Antibody mutations against an HTH arsR-type domain

An aspartate on one of the target's helices is the most distinctive residue of this site, because the heavy and light chains of the starting antibody Fv both reach it. The target is an HTH arsR-type domain-containing protein from Bacteroidota. All structures and binding outcomes here are computed predictions, and none has been measured.

Target sequence: MRKTKVTFDNEKLHVSCELMRALAHPLRLKILEFIDMNDCIHVNKIYNTLNLEQSITSQHLRILRLAGVVEANRDGKYIHYTINYDIVEKAKRAVNRFLGK

Starting Fv: VH: DVQLQESGPSLVKPSQTLSLTCSVTGDSISDDSWSWIRKFPGNRLEYMGYVTGLGINNYNPSLKSRISITRDTSKNQYYLDLNSVTTEDTATYYCANTTGYYWGQGTLVTVSA VL: DIVLTQSPATLSVTPGNSVSLSCRASQSVGSPVHWYQQKSHESPRLLIKFGSELESGIPSRFSGSGSGTDFTLSINSVETEDFGMYFCQQRLRSSRTFGGGTKLEIK

Numbering runs sequentially along each chain. Antibody residues are labelled heavy or light, and unlabelled residues belong to the target.

The aspartate is D86. It starts with hydrogen bonds to heavy Y50 and heavy N58 and a salt bridge to light R96. CDR-H2 lies over a mostly nonpolar patch that includes V15, L19, L66 and A67, while light R91 pairs with E71 on a strand.

The first mutant, heavy D31N with light S94L, gives a large predicted loss against the start. Heavy D31 had hydrogen bonded to R65 through its backbone, and light S94 only grazed D86. The mutant has no reliable pose, so contacts cannot show whether the lost charge or the added bulk is responsible.

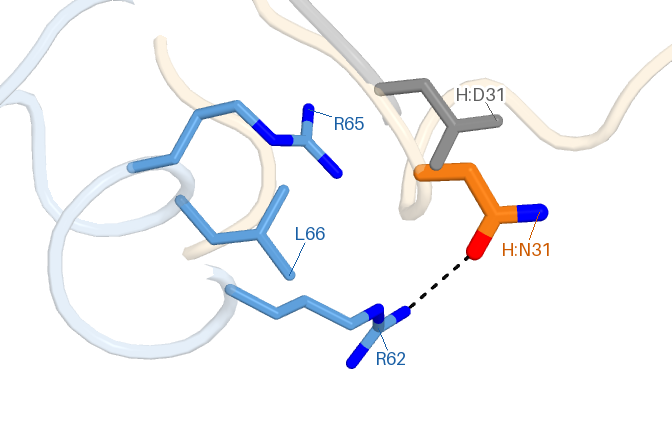
Heavy D31N near R62, R65 and L66, with the old side chain gray, the new one orange and target residues blue. Throughout, dashed lines are the polar contacts of just the one model drawn; the discussion ignores those that don't recur across predictions.

Heavy G53A with heavy T99Q brings a predicted gain and becomes the running best. The alanine keeps glycine's backbone hydrogen bond to L66 and rests its methyl group against that leucine. The glutamine still lies against E71 and is long enough to hydrogen bond to the backbone of A72. Each adds a contact while keeping the old one, so either could account for the gain.

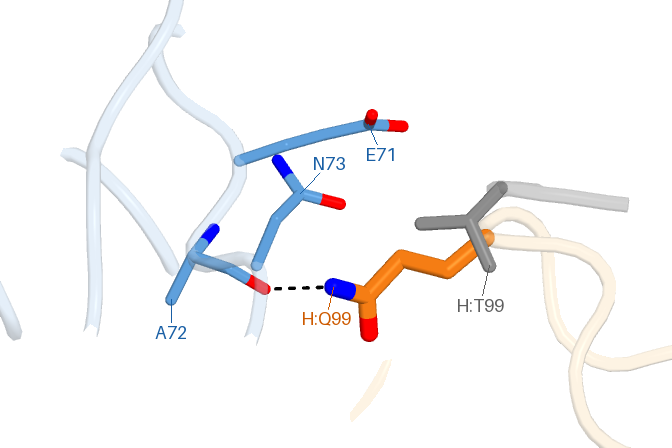
Heavy T99Q beside E71, A72 and N73.

Combining heavy A53I and heavy N57E causes a large predicted loss, and both are dropped. No dependable pose remains. Heavy A53 sat backbone to backbone with L66, where a branched side chain may not fit. The backbone of heavy N57 was bonded to K90, and harm from the glutamate there cannot be excluded.

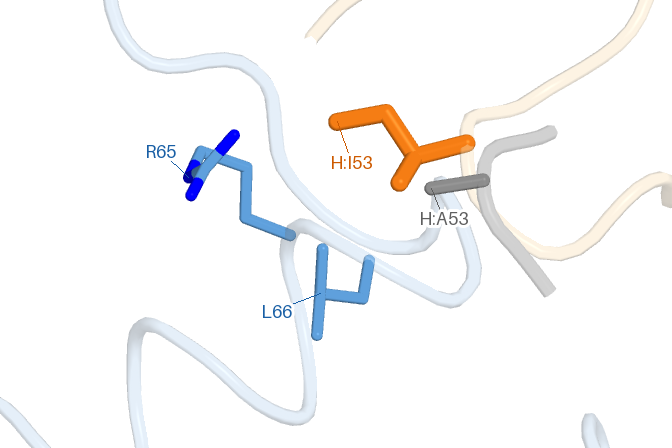
Heavy A53I next to R65 and L66.

Heavy N57T with light P32R leaves the prediction about level and is not kept. The threonine preserves the backbone bond to K90. Where the proline had no lasting contact, the arginine forms a salt bridge with D39, bonds to the backbone of I83 and leans on Y85. Meanwhile D86 trades its hydrogen bonds with heavy Y50 and heavy N58 for bonds with light R93 and light S94, and heavy I56 leaves E18. The gains and losses may cancel.

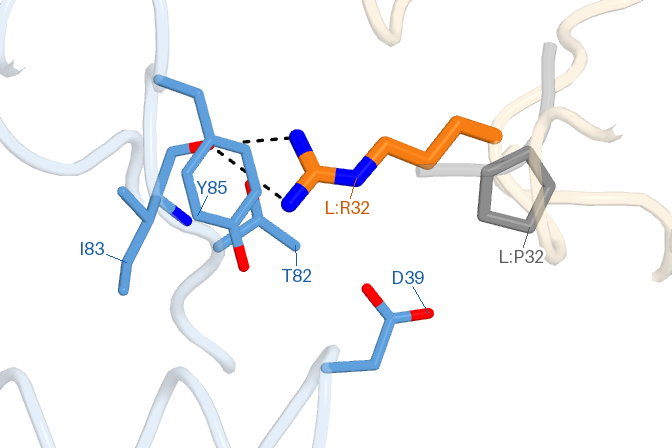
Light P32R among D39, T82, I83 and Y85.

For light L92R with light R93L, the prediction is essentially unchanged and the running best stands. Arginine lies against Y85 as leucine did, probably using its hydrocarbon stem, and light position 93 only brushes D86 either way. R74 picks up contacts with heavy Y101 and light E55, without evident benefit.

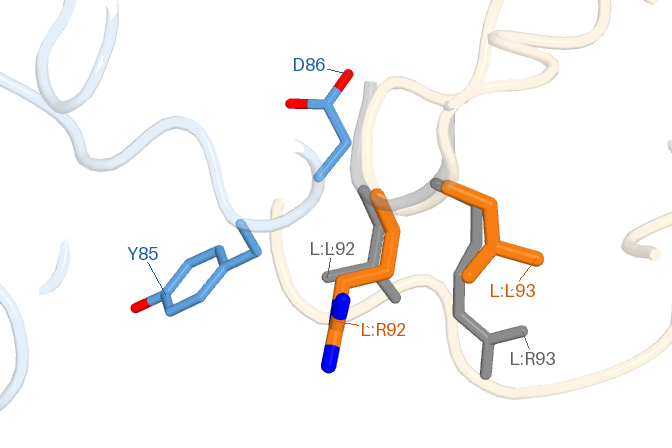
Light L92R and light R93L beside Y85 and D86.

Heavy S30N with heavy N57Q is predicted to be neutral and is set aside. Heavy position 30 stays at the fringe of L66. The glutamine keeps the bond to K90, as threonine did, which makes sense for a bond made by the antibody's backbone.

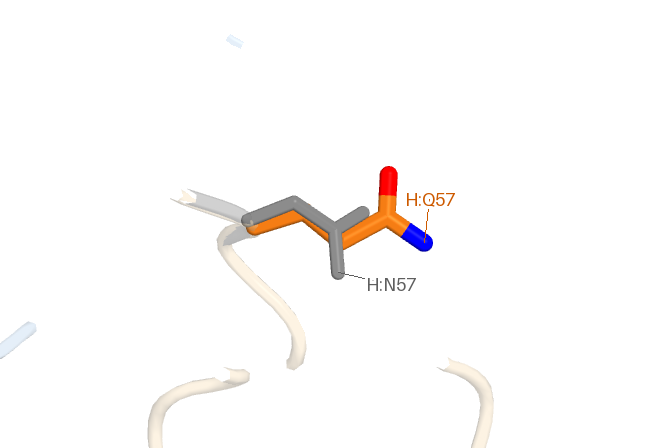
A close view of heavy N57Q.

The mutant carrying heavy D31E, light P32R and light R93K shows no clear predicted change and is not adopted. The longer glutamate reaches R62 for a salt bridge, light R32 again engages D39, I83 and Y85, and the lysine hardly meets D86. Heavy Y101 and light S94 gain contacts, but D86 loses its bonds to light L92 and light R96, and heavy I56 leaves E18. New interactions again seem to come at the price of old ones.

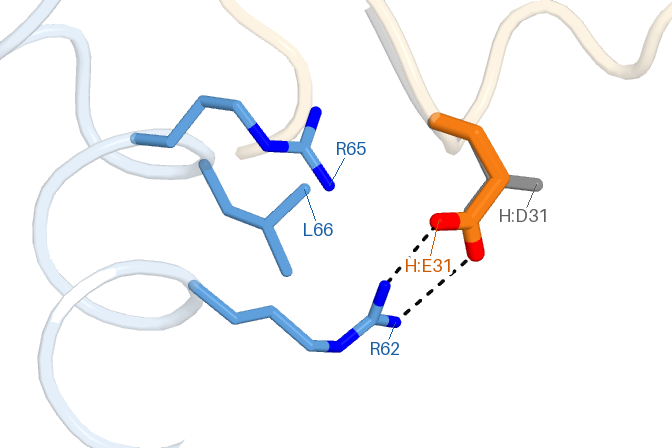
Heavy D31E with R62, R65 and L66.

Heavy T52S with light K49N ends in a large predicted loss and is discarded. The threonine had nestled against A67 and G68, and the framework lysine had reached the backbone of R74. Serine lacks a methyl group and asparagine lacks the reach and charge, but with no trustworthy pose these explanations are guesses.

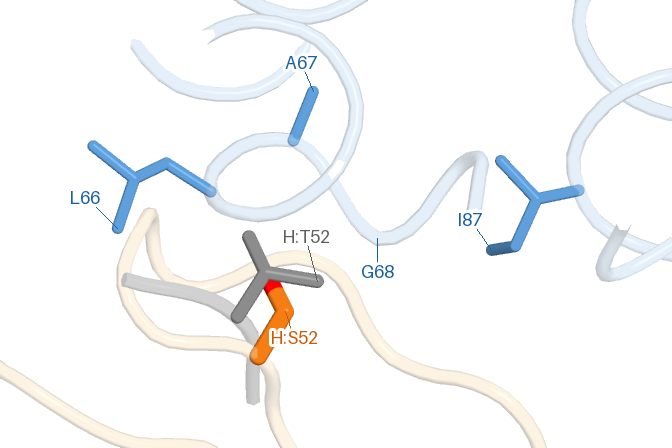
Heavy T52S near L66, A67, G68 and I87.

Together, heavy Y50F, light F50Q and light R96N produce a predicted loss, so the running best holds. Removing the tyrosine hydroxyl ends a hydrogen bond to D86, and removing the arginine ends the salt bridge. The glutamine keeps N73 but exchanges T82 for H80, and light L92 comes away from Y85 and D86. New backbone bonds from light S94 and light S95 to D86 apparently do not compensate.

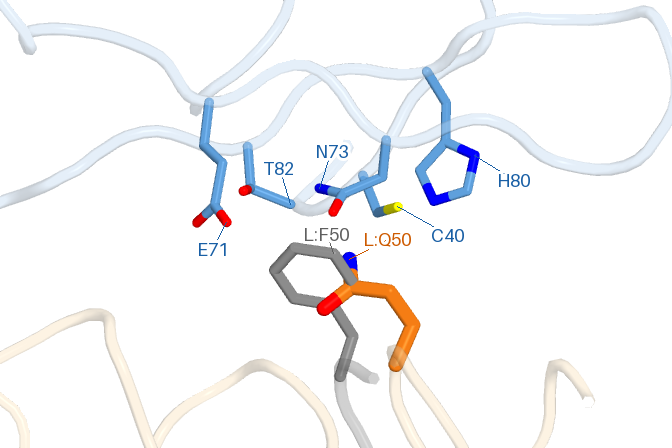
Light F50Q among C40, E71, N73, H80 and T82.

Heavy L54I, heavy I56V and light P32R yield a predicted gain, and all three enter the running best. Heavy I54 retains its hold on L66 and A67 and also touches E18. The smaller heavy V56 gives up E18 and A67 but stays on V15, L19 and K90. Light R32 makes its familiar contacts with D39, I83 and Y85, while D86 again loses its bonds to light L92 and light R96. Since earlier mutants with light P32R were level, a better fit of the branched pair on the nonpolar patch is a plausible cause, though it is not tested alone.

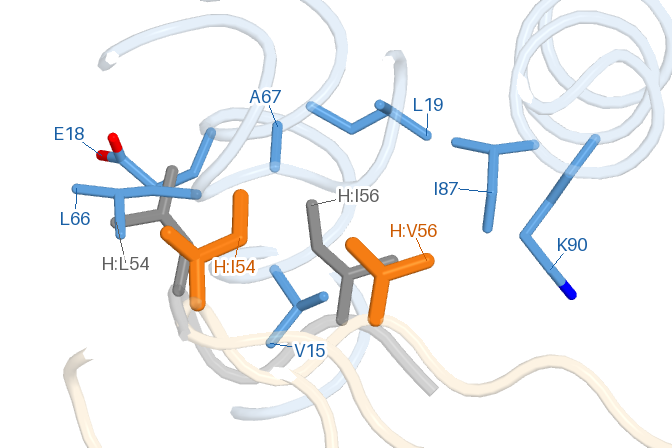
Heavy I56V and heavy L54I with V15, E18, L19, L66 and A67.

With heavy D31W and heavy N58R, the predicted loss is large and neither is retained. Tryptophan keeps the backbone bond to R65 but cannot replace the salt bridge that heavy D31 makes with R62 in the running best. The arginine lies against D86 and I87 but brings its positive charge close to K90, which loses its bond to heavy N57. Both mutations probably suit these basic target residues poorly.

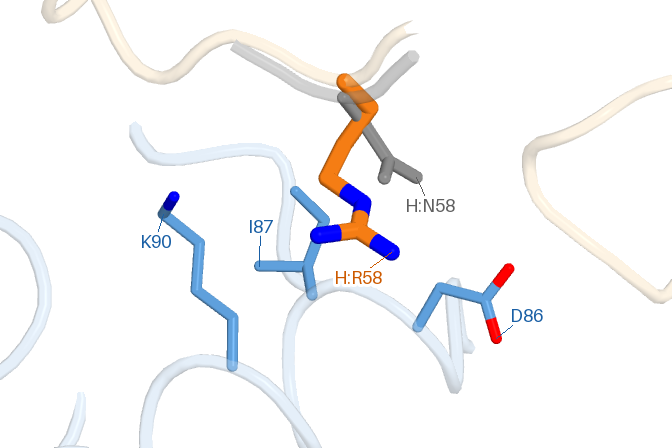
Heavy N58R beside D86, I87 and K90.

Heavy Y50F, light E53R and light R96I make little predicted difference and are not carried forward. Phenylalanine rests on I87 as tyrosine did. Light R53 keeps the hydrogen bond to H80 and removes a negative charge near D75, while light I96 gives up a hydrogen bond to N84. Heavy Y50 and light R96 have no bonds to D86 in this running best, which may be why replacing them is now tolerated. Alternatively, light F50Q may have driven the earlier loss.

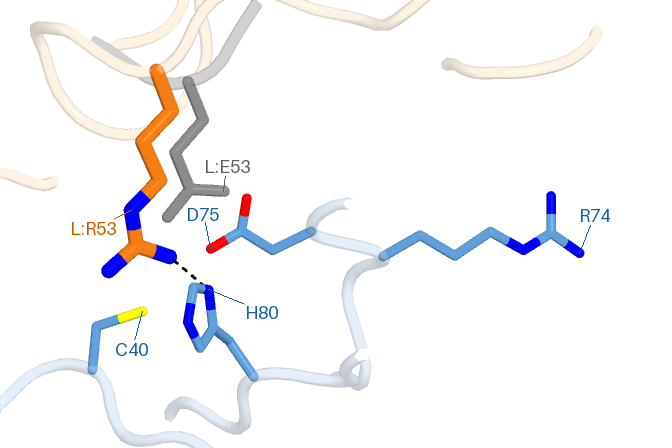
Light E53R near C40, R74, D75 and H80.

The combination of heavy D31E, heavy N58L and light E53I is predicted to match the running best, which stays in place. Glutamate preserves the links to R62 and R65, and leucine lies on D86 and I87 without bringing a charge near K90. Isoleucine touches D75 and H80, shedding both the likely repulsion from the former and the hydrogen bond to the latter, perhaps an even trade.

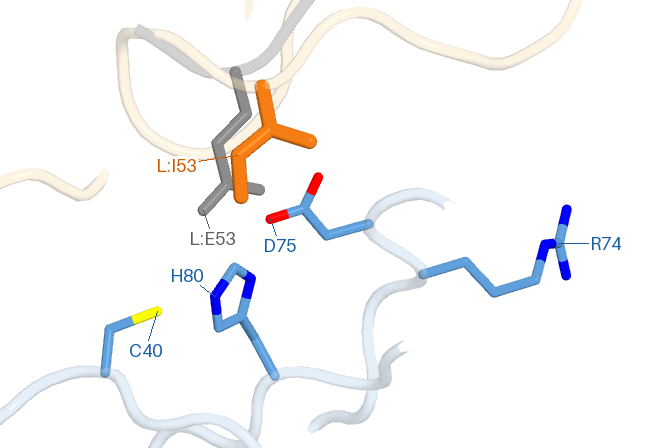
Light E53I near C40, R74, D75 and H80.

Heavy V56Q paired with heavy T98H leads to a large predicted loss and is dropped. The glutamine touches V15 but loses the valine's contacts with L19 and K90. The histidine adds packing and a hydrogen bond at E71, which threonine scarcely reached. A polar amide on the nonpolar patch is the likelier cause, although the histidine may carry a cost of its own.

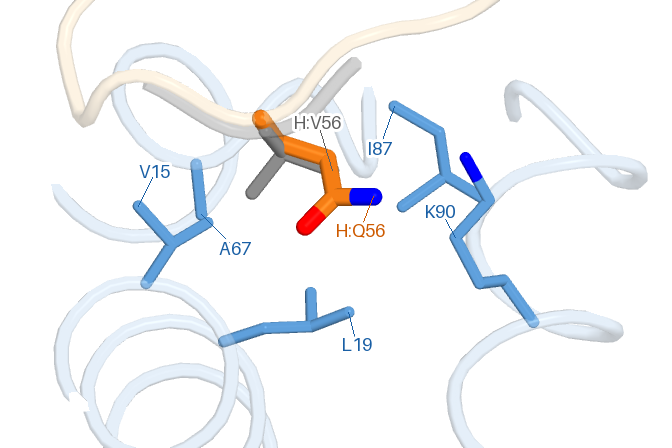
Heavy V56Q among V15, L19, A67, I87 and K90.

Heavy T52V with light R91T registers a predicted loss, leaving the running best as it is. Valine has nearly the shape of threonine and still sits on A67 and G68. Light T91, short and uncharged, loses the salt bridge to E71, and heavy Q99 stops packing there too. The contacts point to E71 as the problem, but the missing hydroxyl at heavy position 52 could also matter.

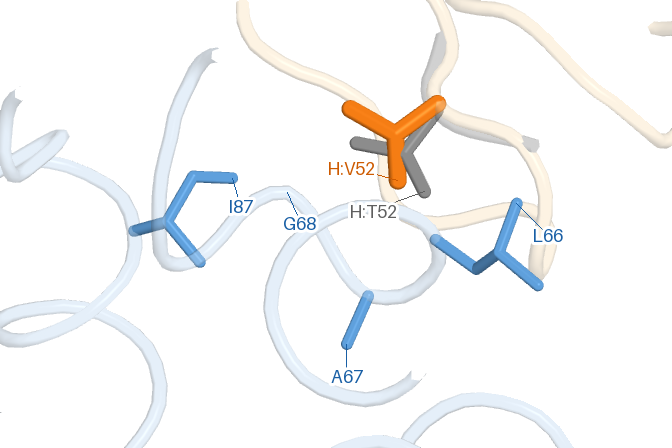
Heavy T52V near L66, A67, G68 and I87.

Light G30R with light S94G delivers a predicted gain and takes over as the running best. Light G30 had no stable contact, whereas the arginine lies along D39 and Y85, forming a salt bridge with the first and a hydrogen bond with the second. Light G94 replaces serine's packing on D86 with a backbone hydrogen bond, perhaps helped by glycine's flexibility. Heavy T52 gains a bond to the backbone of A67, although heavy D31 loses R62 and heavy N58 leaves I87. The share due to each mutation is unknown.

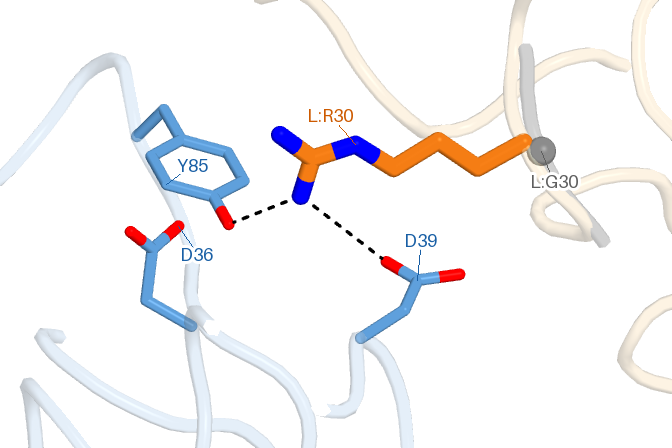
Light G30R beside D36, D39 and Y85.

Heavy A53Y with light R30Y suffers a large predicted loss and is rejected. The complex cannot be placed with confidence. A tyrosine may crowd L66 where alanine fitted, in line with the isoleucine mutant, and the light chain tyrosine has no charge to pair with D39. Either could be responsible.

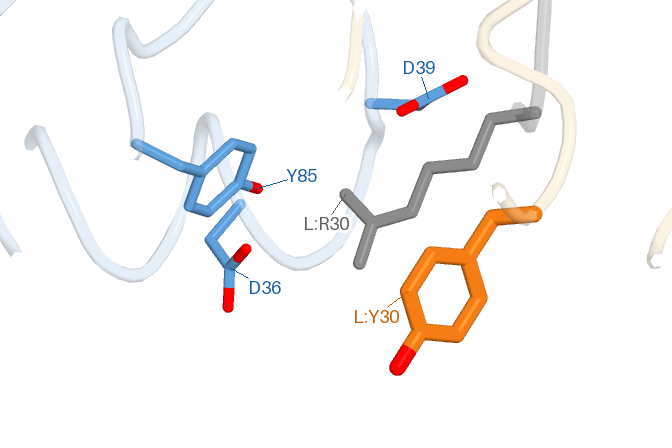
Light R30Y beside D36, D39 and Y85.

The best design overall carries heavy G53A, heavy L54I, heavy I56V and heavy T99Q, together with light G30R, light P32R and light S94G. It shows a large predicted gain over the start, and its interface is modelled with confidence.

Final Fv: VH: DVQLQESGPSLVKPSQTLSLTCSVTGDSISDDSWSWIRKFPGNRLEYMGYVTAIGVNNYNPSLKSRISITRDTSKNQYYLDLNSVTTEDTATYYCANTQGYYWGQGTLVTVSA VL: DIVLTQSPATLSVTPGNSVSLSCRASQSVRSRVHWYQQKSHESPRLLIKFGSELESGIPSRFSGSGSGTDFTLSINSVETEDFGMYFCQQRLRGSRTFGGGTKLEIK

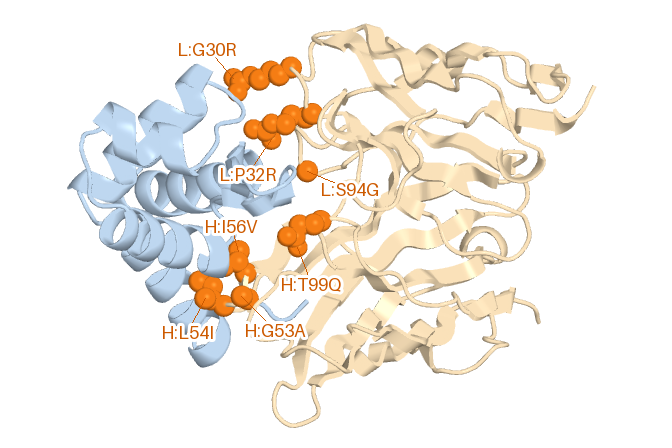
The whole final complex, with the target pale blue, the antibody pale orange and side chains that differ from the start as orange spheres.

The predictions favor a compact CDR-H2 on the target's nonpolar patch, with threonine at heavy 52, alanine at heavy 53 and branched hydrocarbon side chains at heavy 54 and heavy 56. They favor arginines facing the target's acids, at light 30 and light 32 for D39 and at light 91 for E71. Glutamine at heavy 99 reaches the backbone of A72, phenylalanine at light 50 covers N73, H80 and T82, and glycine at light 94 offers its backbone to D86, where a salt bridge appears dispensable. Because the mutations come in groups, these preferences are inferences.

The changes to avoid are those that accompany predicted losses: bulk at heavy 53 or light 94, a polar residue at heavy 56, positive charge at heavy 58 near K90, removal of the acid at heavy 31, and shorter, uncharged side chains at light 49 or light 91.